Computational redesign of a helical minibinder against ribosome-recycling factor

The target was a bacterial ribosome-recycling factor, a protein that helps free ribosomes after translation ends.

Target sequence: MENIIKSLKEKLQKAKEFFENEIATVRTGRANSILVEDIRVDVYGSPMRIKDIASITIPDATSISVSPWDKSNLKPIETSIQNANLGVGVVNNGETIRVVLPELSLERREEMKKVVLKKCEEAKIAMRNSRREAMDEAKKKEKEVGEDAVERIEKEIQQALDKAIEELDNITERKNKEISG

Starting binder, 67 residues: SKDEELLARMAEAVKSFRKYAKQAKDPEERREIRRKFEILLFLLAKGVSPRNARLVQKYYREVRDFQ

In silico complex, binder last:
Amino acid sequence: MENIIKSLKEKLQKAKEFFENEIATVRTGRANSILVEDIRVDVYGSPMRIKDIASITIPDATSISVSPWDKSNLKPIETSIQNANLGVGVVNNGETIRVVLPELSLERREEMKKVVLKKCEEAKIAMRNSRREAMDEAKKKEKEVGEDAVERIEKEIQQALDKAIEELDNITERKNKEISG
Amino acid sequence: SKDEELLARMAEAVKSFRKYAKQAKDPEERREIRRKFEILLFLLAKGVSPRNARLVQKYYREVRDFQ
Repeated sequence: MENIIKSLKEKLQKAKEFFENEIATVRTGRANSILVEDIRVDVYGSPMRIKDIASITIPDATSISVSPWDKSNLKPIETSIQNANLGVGVVNNGETIRVVLPELSLERREEMKKVVLKKCEEAKIAMRNSRREAMDEAKKKEKEVGEDAVERIEKEIQQALDKAIEELDNITERKNKEISG
Repeated sequence: SKDEELLARMAEAVKSFRKYAKQAKDPEERREIRRKFEILLFLLAKGVSPRNARLVQKYYREVRDFQ
């Protein structure tokens, strides 16, 4: 019975973390290294993350500077960023790559907000499935632990879900305010 | 030649390491920068002929011993 709540809370936390990771790269108009740092670049015979082959700095609020440690990687890095379709400008000056975040149009901002909302709903669906699994596990133990114990656990399951949903809604609201500027 | 190109890229990497290691905010960040550059040098060195092993080792020591 105690393992049911622990397992549920772990699954809810994983769904929340997945959601947070999914929206972290949704553009807000402000420069952040997370936009590019995990992009894979085929160099040295394997896919390498940008943060493992270059220094990434934020020289101002609207640009990201990527300085490869091995200048031979300039073109592969430039190409990989372009192919990521981030809606950014990419400038290669032969020494560094400047990623420029142009101002998002109102239409583009609304599109980004819809993406965040869709991801939030997908996370809620995953959370509701975890709730169903936990409720089913609790019901299977009714003959062993009795009706009162099952009712208590079911209440805890619902409370854990309600808290997790509230956290998702708060994260979504904060992200969408950032997108609006 | 391939050796000359790879050795030039290693020398450039050592220069970059010195720049970024000096800019490190604390010893943990410096240690992480050193680790990443050691990996980079290893990847570049894989293609260098054994006849240039002394210069390759020189570049490794420059990163390892930097302070």

The target surface considered here runs from Tyr44 to Asn73. Tyr44, Trp69 and Asp70 lie in loops, Met48 and Pro68 in strands, and Lys51, Asp52, Ile53, Lys71, Ser72 and Asn73 in helices. It therefore offers aromatic and nonpolar side chains beside charged ones. All structures and outcomes below were computed, not measured: a model predicted each interface and scored it for binding. The starting binder had no reliably predicted placement on the target, so its contacts could not be assigned. Each design was compared with the working design, the best found up to that point.

1. The first design carried p.Leu43Ala, in binder helix 2. What Leu43 touched was unknown, because the starting placement was unreliable. The change ranked lower than the starting binder, which remained the working design. The placement was still uncertain, so no contact explains the result, though alanine offers less nonpolar surface than leucine.

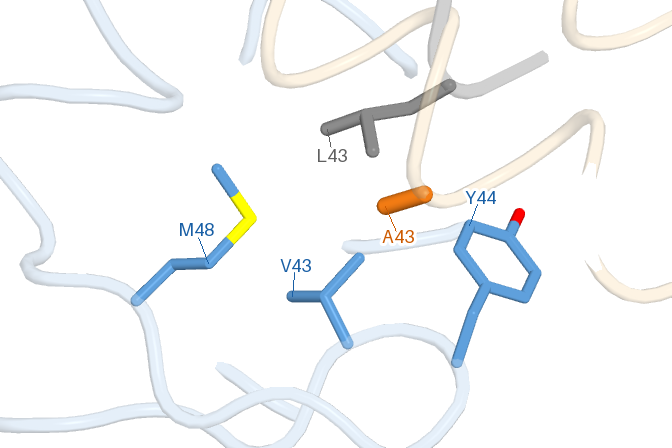
Leu43 (gray) and Ala43 (orange) of the binder near target residues Val43, Tyr44 and Met48 (blue). Throughout, dashed lines are the polar contacts of just the one model drawn; the text counts only contacts that most of the models share.

2. The next design carried p.Phe37Trp, also in helix 2, again with no dependable contacts for the original residue. It underperformed the working design in silico and was set aside. Tryptophan keeps the aromatic character but is bulkier, and its size may have been a poor fit; without a trustworthy placement this remains a guess.

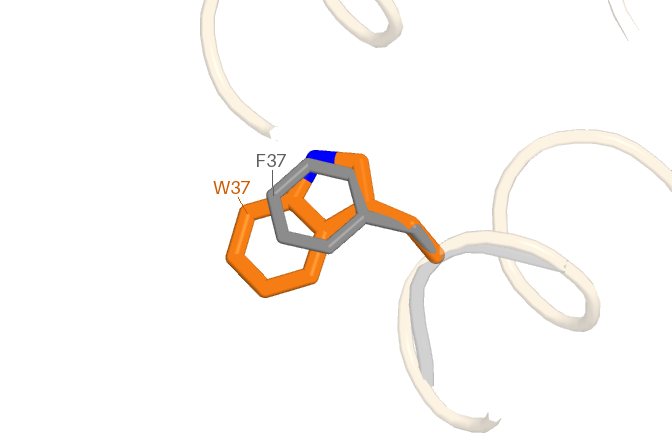
p.Phe37Trp, with the old binder laid onto the new pose and no target residue close enough to be drawn.

3. Position 37 was changed again, this time by p.Phe37Tyr, which adds a hydroxyl group to the ring. Predicted affinity fell, and Phe37 was kept. The added polarity may have been unwelcome, but neither version had a placement firm enough to show what the ring met.

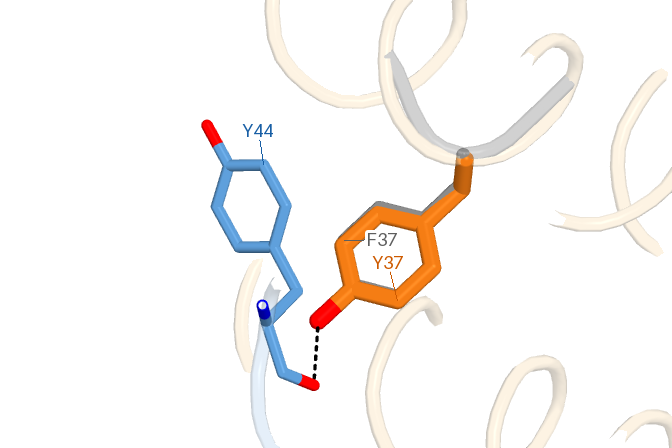
p.Phe37Tyr near target Tyr44, with the old binder laid onto the new pose.

4. In helix 1, p.Tyr20His replaced a large aromatic residue with a smaller, more polar one. Tyr20 had no assignable contacts at this stage. The change was predicted to weaken binding, and the working design stayed as it was. Lost aromatic surface is a possible reason, although the new contacts were no clearer than the old.

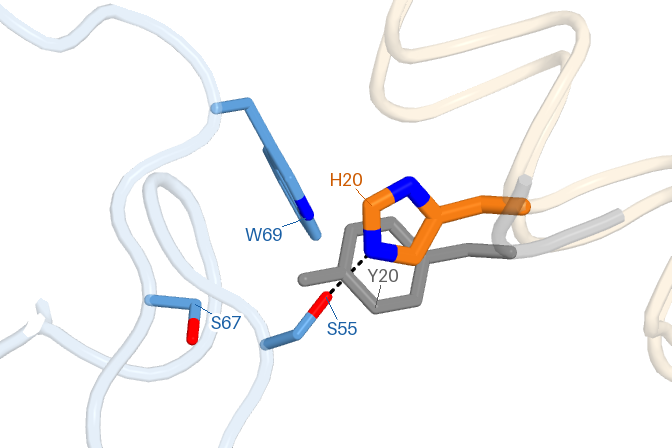
p.Tyr20His near target residues Ser55, Ser67 and Trp69.

5. The change p.Lys36Arg, in helix 2, kept the positive charge but altered the size and shape of the group carrying it. The contacts of Lys36 were also unresolved. This design ranked lower, and Lys36 was retained. Charge alone cannot account for the drop, since both residues are positive, and the uncertain placement gives no further explanation.

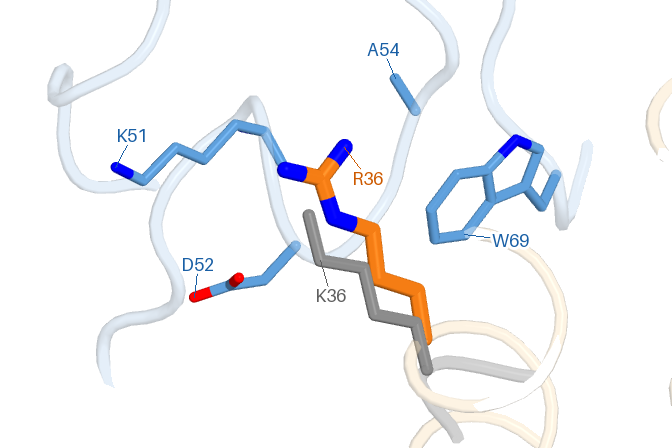
p.Lys36Arg near target residues Lys51, Asp52, Ala54 and Trp69.

6. Two changes were made together: p.Ser16Asn in helix 1 and p.Phe37Val in helix 2. Neither original residue had reliable contacts. The pair outperformed the starting binder in silico and became the working design. A dependable interface now appeared: the Asn16 side chain hydrogen-bonded to the backbone of target Trp69 and also packed against that residue, as did Val37. A polar group for the backbone and a compact nonpolar one for the ring may both suit this spot, but the two contributions cannot be separated.

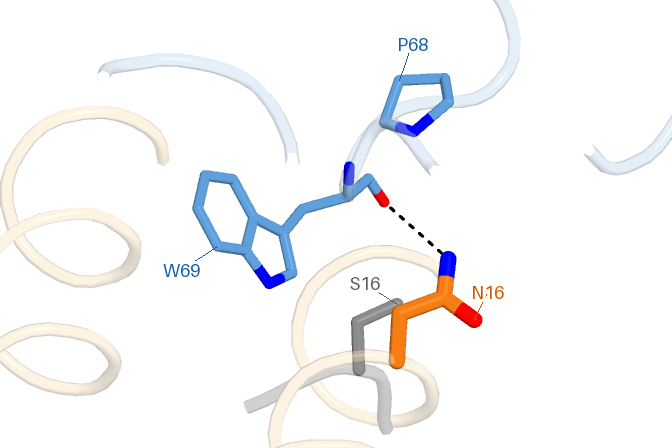
p.Ser16Asn near target residues Pro68 and Trp69.

7. The change p.Ala13His was made in helix 1, where Ala13 rested against target Trp69. Predicted affinity fell sharply, and Ala13 was kept. The reliable placement was lost, leaving no new contacts to describe. Histidine is larger and more polar than alanine, which may not suit a position facing the tryptophan.

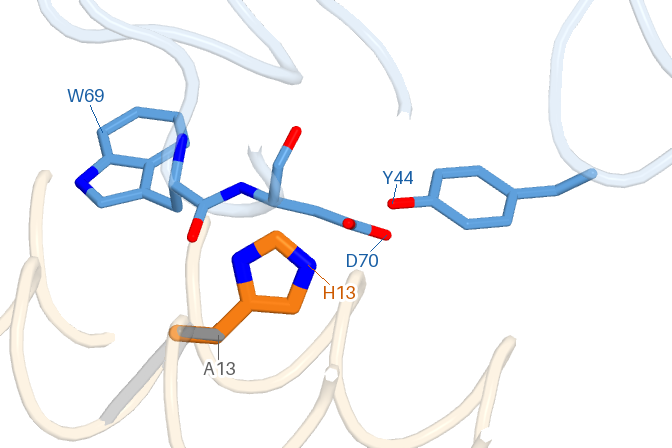
p.Ala13His near target residues Tyr44, Trp69 and Asp70, with the variant laid onto the earlier design's pose.

8. Position 43 was revisited with p.Leu43Tyr. In the working design, Leu43 packed against target Tyr44 and Met48. The tyrosine version was predicted to bind less well, so leucine stayed. Its placement was no longer dependable; the bulkier, partly polar ring may fit poorly where leucine had made nonpolar contacts.

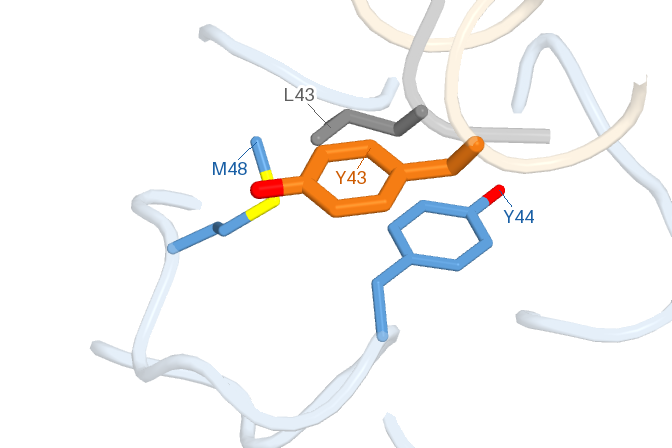
p.Leu43Tyr near target residues Tyr44 and Met48.

9. The change p.Leu40Ile, in helix 2, exchanged two nonpolar residues of equal size but different branching. Leu40 had touched target Tyr44, Ile53 and Trp69. The isoleucine version was predicted to strengthen binding by a large margin and became the working design. Ile40 met the same three target residues, so the contacts do not explain the gain; a better fit of the branched shape is only a possibility.

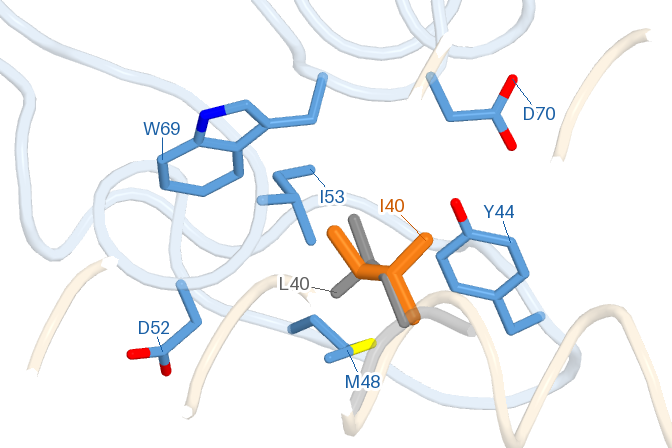
p.Leu40Ile near target residues Tyr44, Met48, Asp52, Ile53, Trp69 and Asp70.

10. The same position then received p.Ile40Asn, putting a polar side chain where Ile40 packed against target Tyr44, Ile53 and Trp69. This design ranked far lower, and isoleucine was kept. Asn40 hydrogen-bonded to the backbone of target Asp52 and still touched Ile53, but contact with Tyr44 and Trp69 was gone. The new hydrogen bond apparently did not repay the lost nonpolar contact.

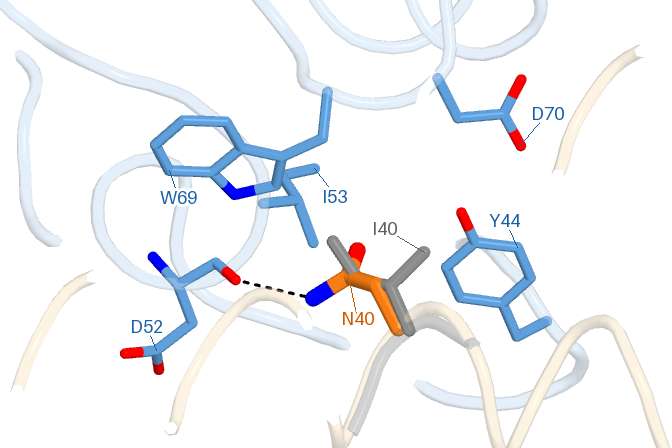
p.Ile40Asn near target residues Tyr44, Asp52, Ile53, Trp69 and Asp70.

11. At the start of helix 2, p.Ile33Thr replaced a nonpolar residue that packed against target Trp69 with a smaller one bearing a hydroxyl group. Predicted affinity rose, and Thr33 was carried forward. It still lay against Trp69, while binder Tyr20 lost its packing and hydrogen bond with target Ser67. The listed contacts therefore do not explain the improvement.

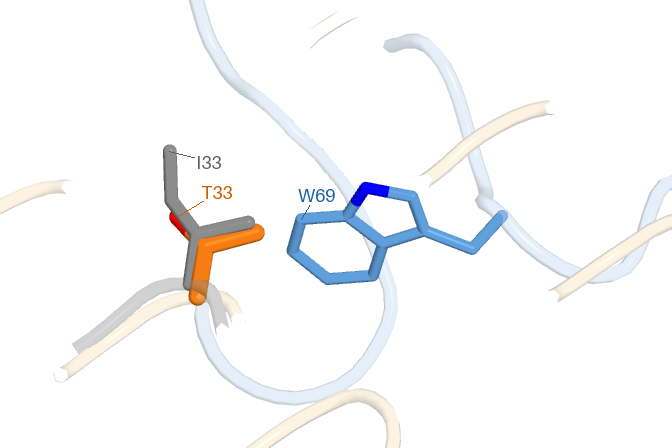
p.Ile33Thr near target Trp69.

12. Two positively charged residues were changed together: p.Arg9Lys in helix 1 and p.Lys36Arg in helix 2. Arg9 formed a salt bridge with target Asp70 and a hydrogen bond to Ser72. The Lys36 side chain hydrogen-bonded to the backbone of target Lys51 and packed against Lys51, Asp52 and Trp69. The double change was predicted to weaken binding greatly, and both originals stayed. No reliable placement remained. Because the charges were conserved, the size and shape of each side chain may matter, but the loss cannot be divided between the two positions.

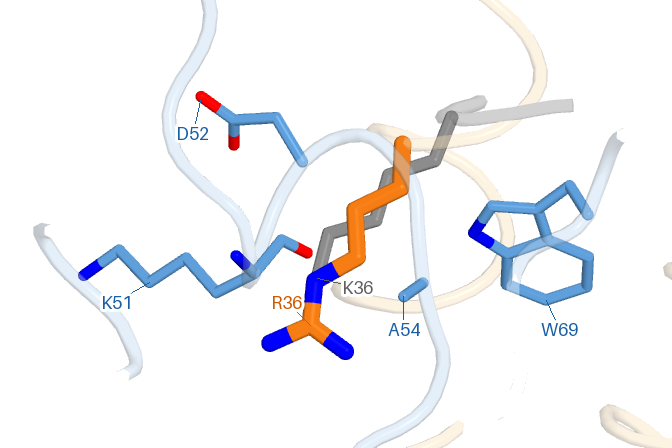
p.Lys36Arg near target residues Lys51, Asp52, Ala54 and Trp69.

13. Position 13 was tested again with p.Ala13Val, enlarging a small nonpolar residue that sat against target Trp69. The valine version ranked higher and became the working design. Val13 kept the contact with Trp69 and added one with target Asp70, although Lys36 no longer packed against Trp69. The extra nonpolar surface beside the tryptophan is a plausible reason.

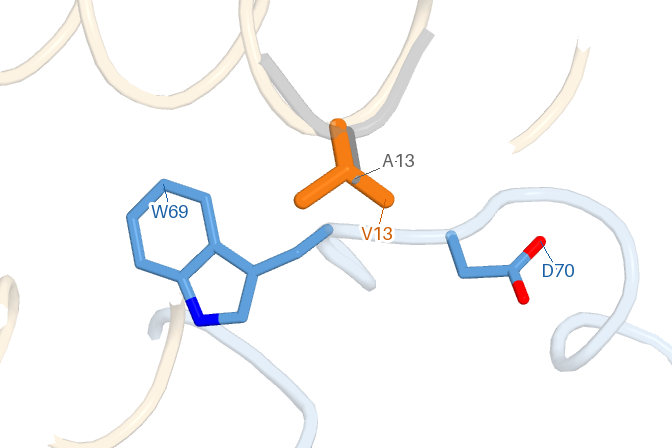
p.Ala13Val near target residues Trp69 and Asp70.

14. The change p.Ile40Leu restored the original residue at position 40 within the improved background. Ile40 touched target Tyr44, Ile53 and Trp69. Predicted affinity fell, and isoleucine was retained. Leu40 reached the same three residues, so once more the contacts do not show why isoleucine was favored.

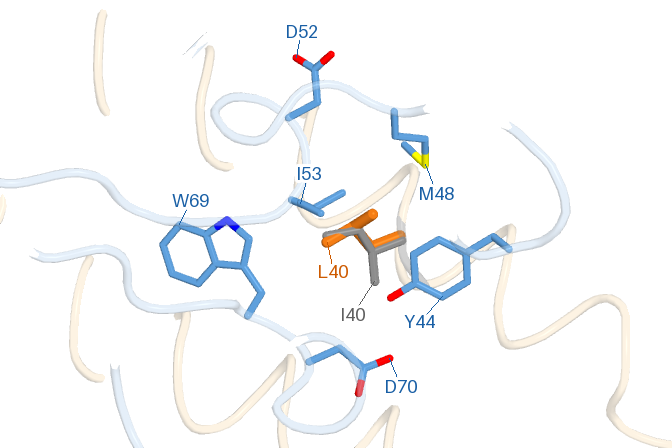
p.Ile40Leu near target residues Tyr44, Met48, Asp52, Ile53, Trp69 and Asp70.

15. In helix 1, p.Glu12Gly removed a side chain that packed against target Lys71 but also placed a negative charge close to Asp70. The two versions were predicted to bind about equally well, and Glu12 stayed in the working design. Gly12 made only marginal contact with target Trp69. Losing the Lys71 contact may have been offset by relief from the like charge.

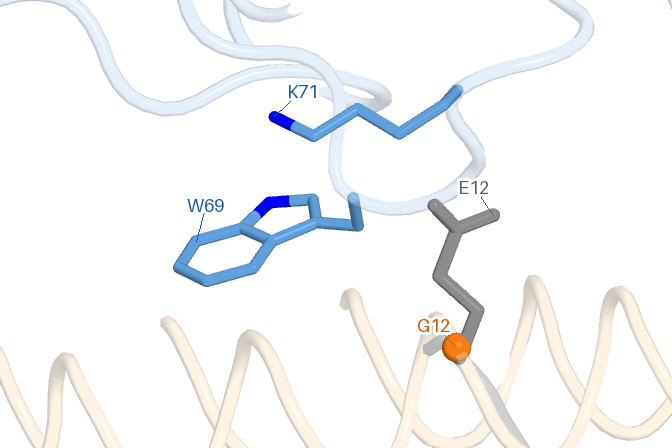
p.Glu12Gly near target residues Trp69 and Lys71.

16. The change p.Val37Trp put a large aromatic residue where Val37 packed against target Trp69. It underperformed by a wide margin in silico, and valine was kept. The confident interface disappeared. Tryptophan's bulk may be too great for this position, in keeping with its lower rank in the starting binder.

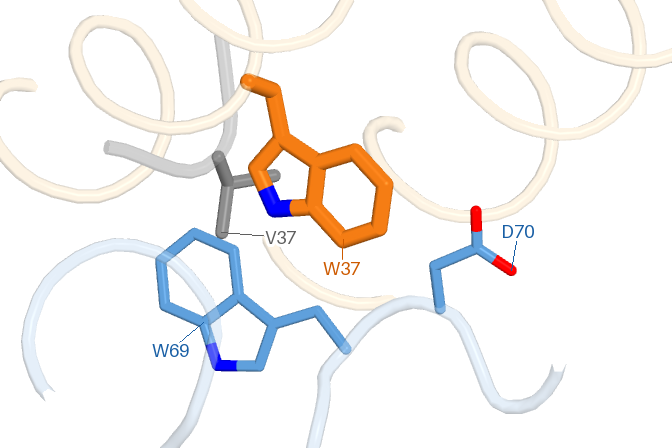
p.Val37Trp near target residues Trp69 and Asp70.

17. Two neighboring positions in helix 2 were changed at once: p.Val37Ala and p.Ile40Tyr. Val37 packed against target Trp69, and Ile40 against Tyr44, Ile53 and Trp69. Together the changes were predicted to weaken binding severely, and neither was carried forward. The model no longer gave a dependable placement. Too little nonpolar surface at 37, too much bulk at 40, or both could be responsible.

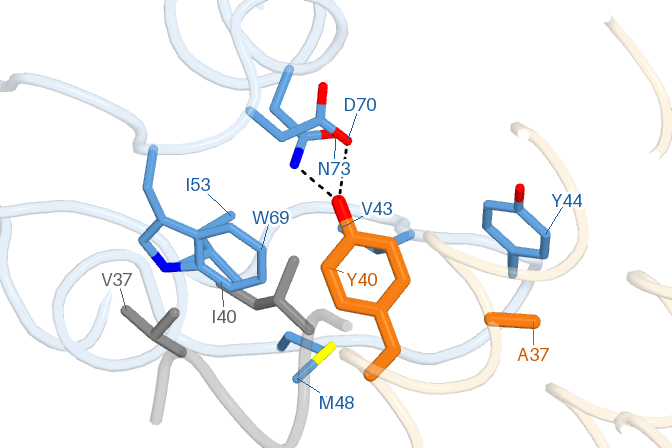
p.Val37Ala and p.Ile40Tyr near target residues Val43, Tyr44, Met48, Ile53, Trp69, Asp70 and Asn73.

18. The last design carried p.Leu43Val, shortening a side chain that packed against target Tyr44 and Met48. It ranked lower, leaving the working design unchanged. Val43 still met Tyr44 but not Met48. Contacts were also lost between binder Arg9 and target Asp70, Ile40 and Ile53, and Leu44 and Tyr44. The smaller residue probably covers less of this nonpolar patch.

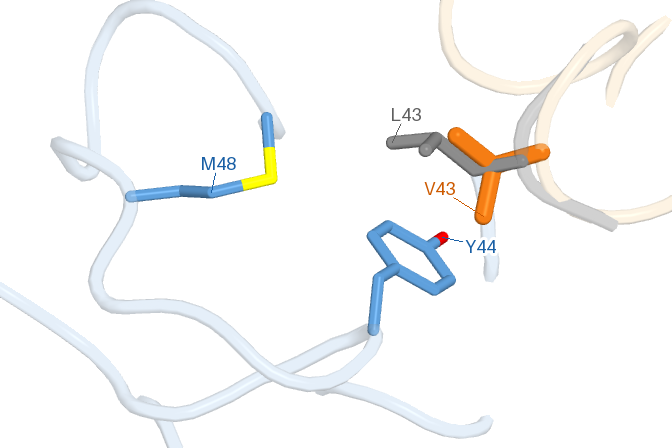
p.Leu43Val near target residues Tyr44 and Met48.

The best design overall was the one reached with p.Ala13Val. It combines Val13, Asn16, Thr33, Val37 and Ile40, and is predicted to bind far better than the starting binder.

Final binder: SKDEELLARMAEVVKNFRKYAKQAKDPEERRETRRKVEIILFLLAKGVSPRNARLVQKYYREVRDFQ

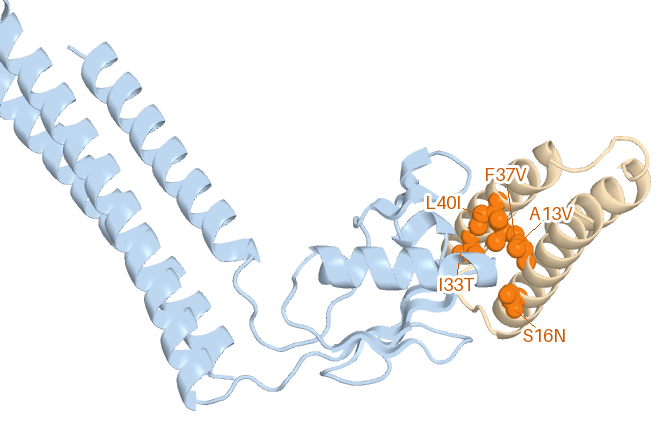
The whole final complex, with the target in pale blue, the binder in pale orange and the side chains that differ from the start as orange spheres.

The predictions favor a binder that lays two helices around target Trp69. Val13, Tyr20, Thr33, Val37 and Ile40 all pack against it, while the Asn16 side chain hydrogen-bonds to its backbone. At position 13, a modest nonpolar residue is favored over histidine. At 37, valine is the best choice so far and tryptophan is disfavored, though valine's own benefit was never separated from that of Asn16. Position 40 calls for a nonpolar side chain, with isoleucine preferred to leucine for reasons the contacts do not reveal; asparagine is best avoided. Leucine at 43 serves target Tyr44 and Met48 better than alanine, valine or tyrosine.

Around this nonpolar center, positive charge is useful. Arg9 pairs with target Asp70, and Lys36 reaches the backbone of Lys51. Arginine is a poor substitute for Lys36 in the predictions, whereas the case against lysine at position 9 rests only on a double change. Glu12 appears dispensable. Thr33 shows that some polarity is tolerated beside Trp69, so the lesson is to match each position and not to make the whole surface greasy. Whether any of these designs binds in reality remains unknown.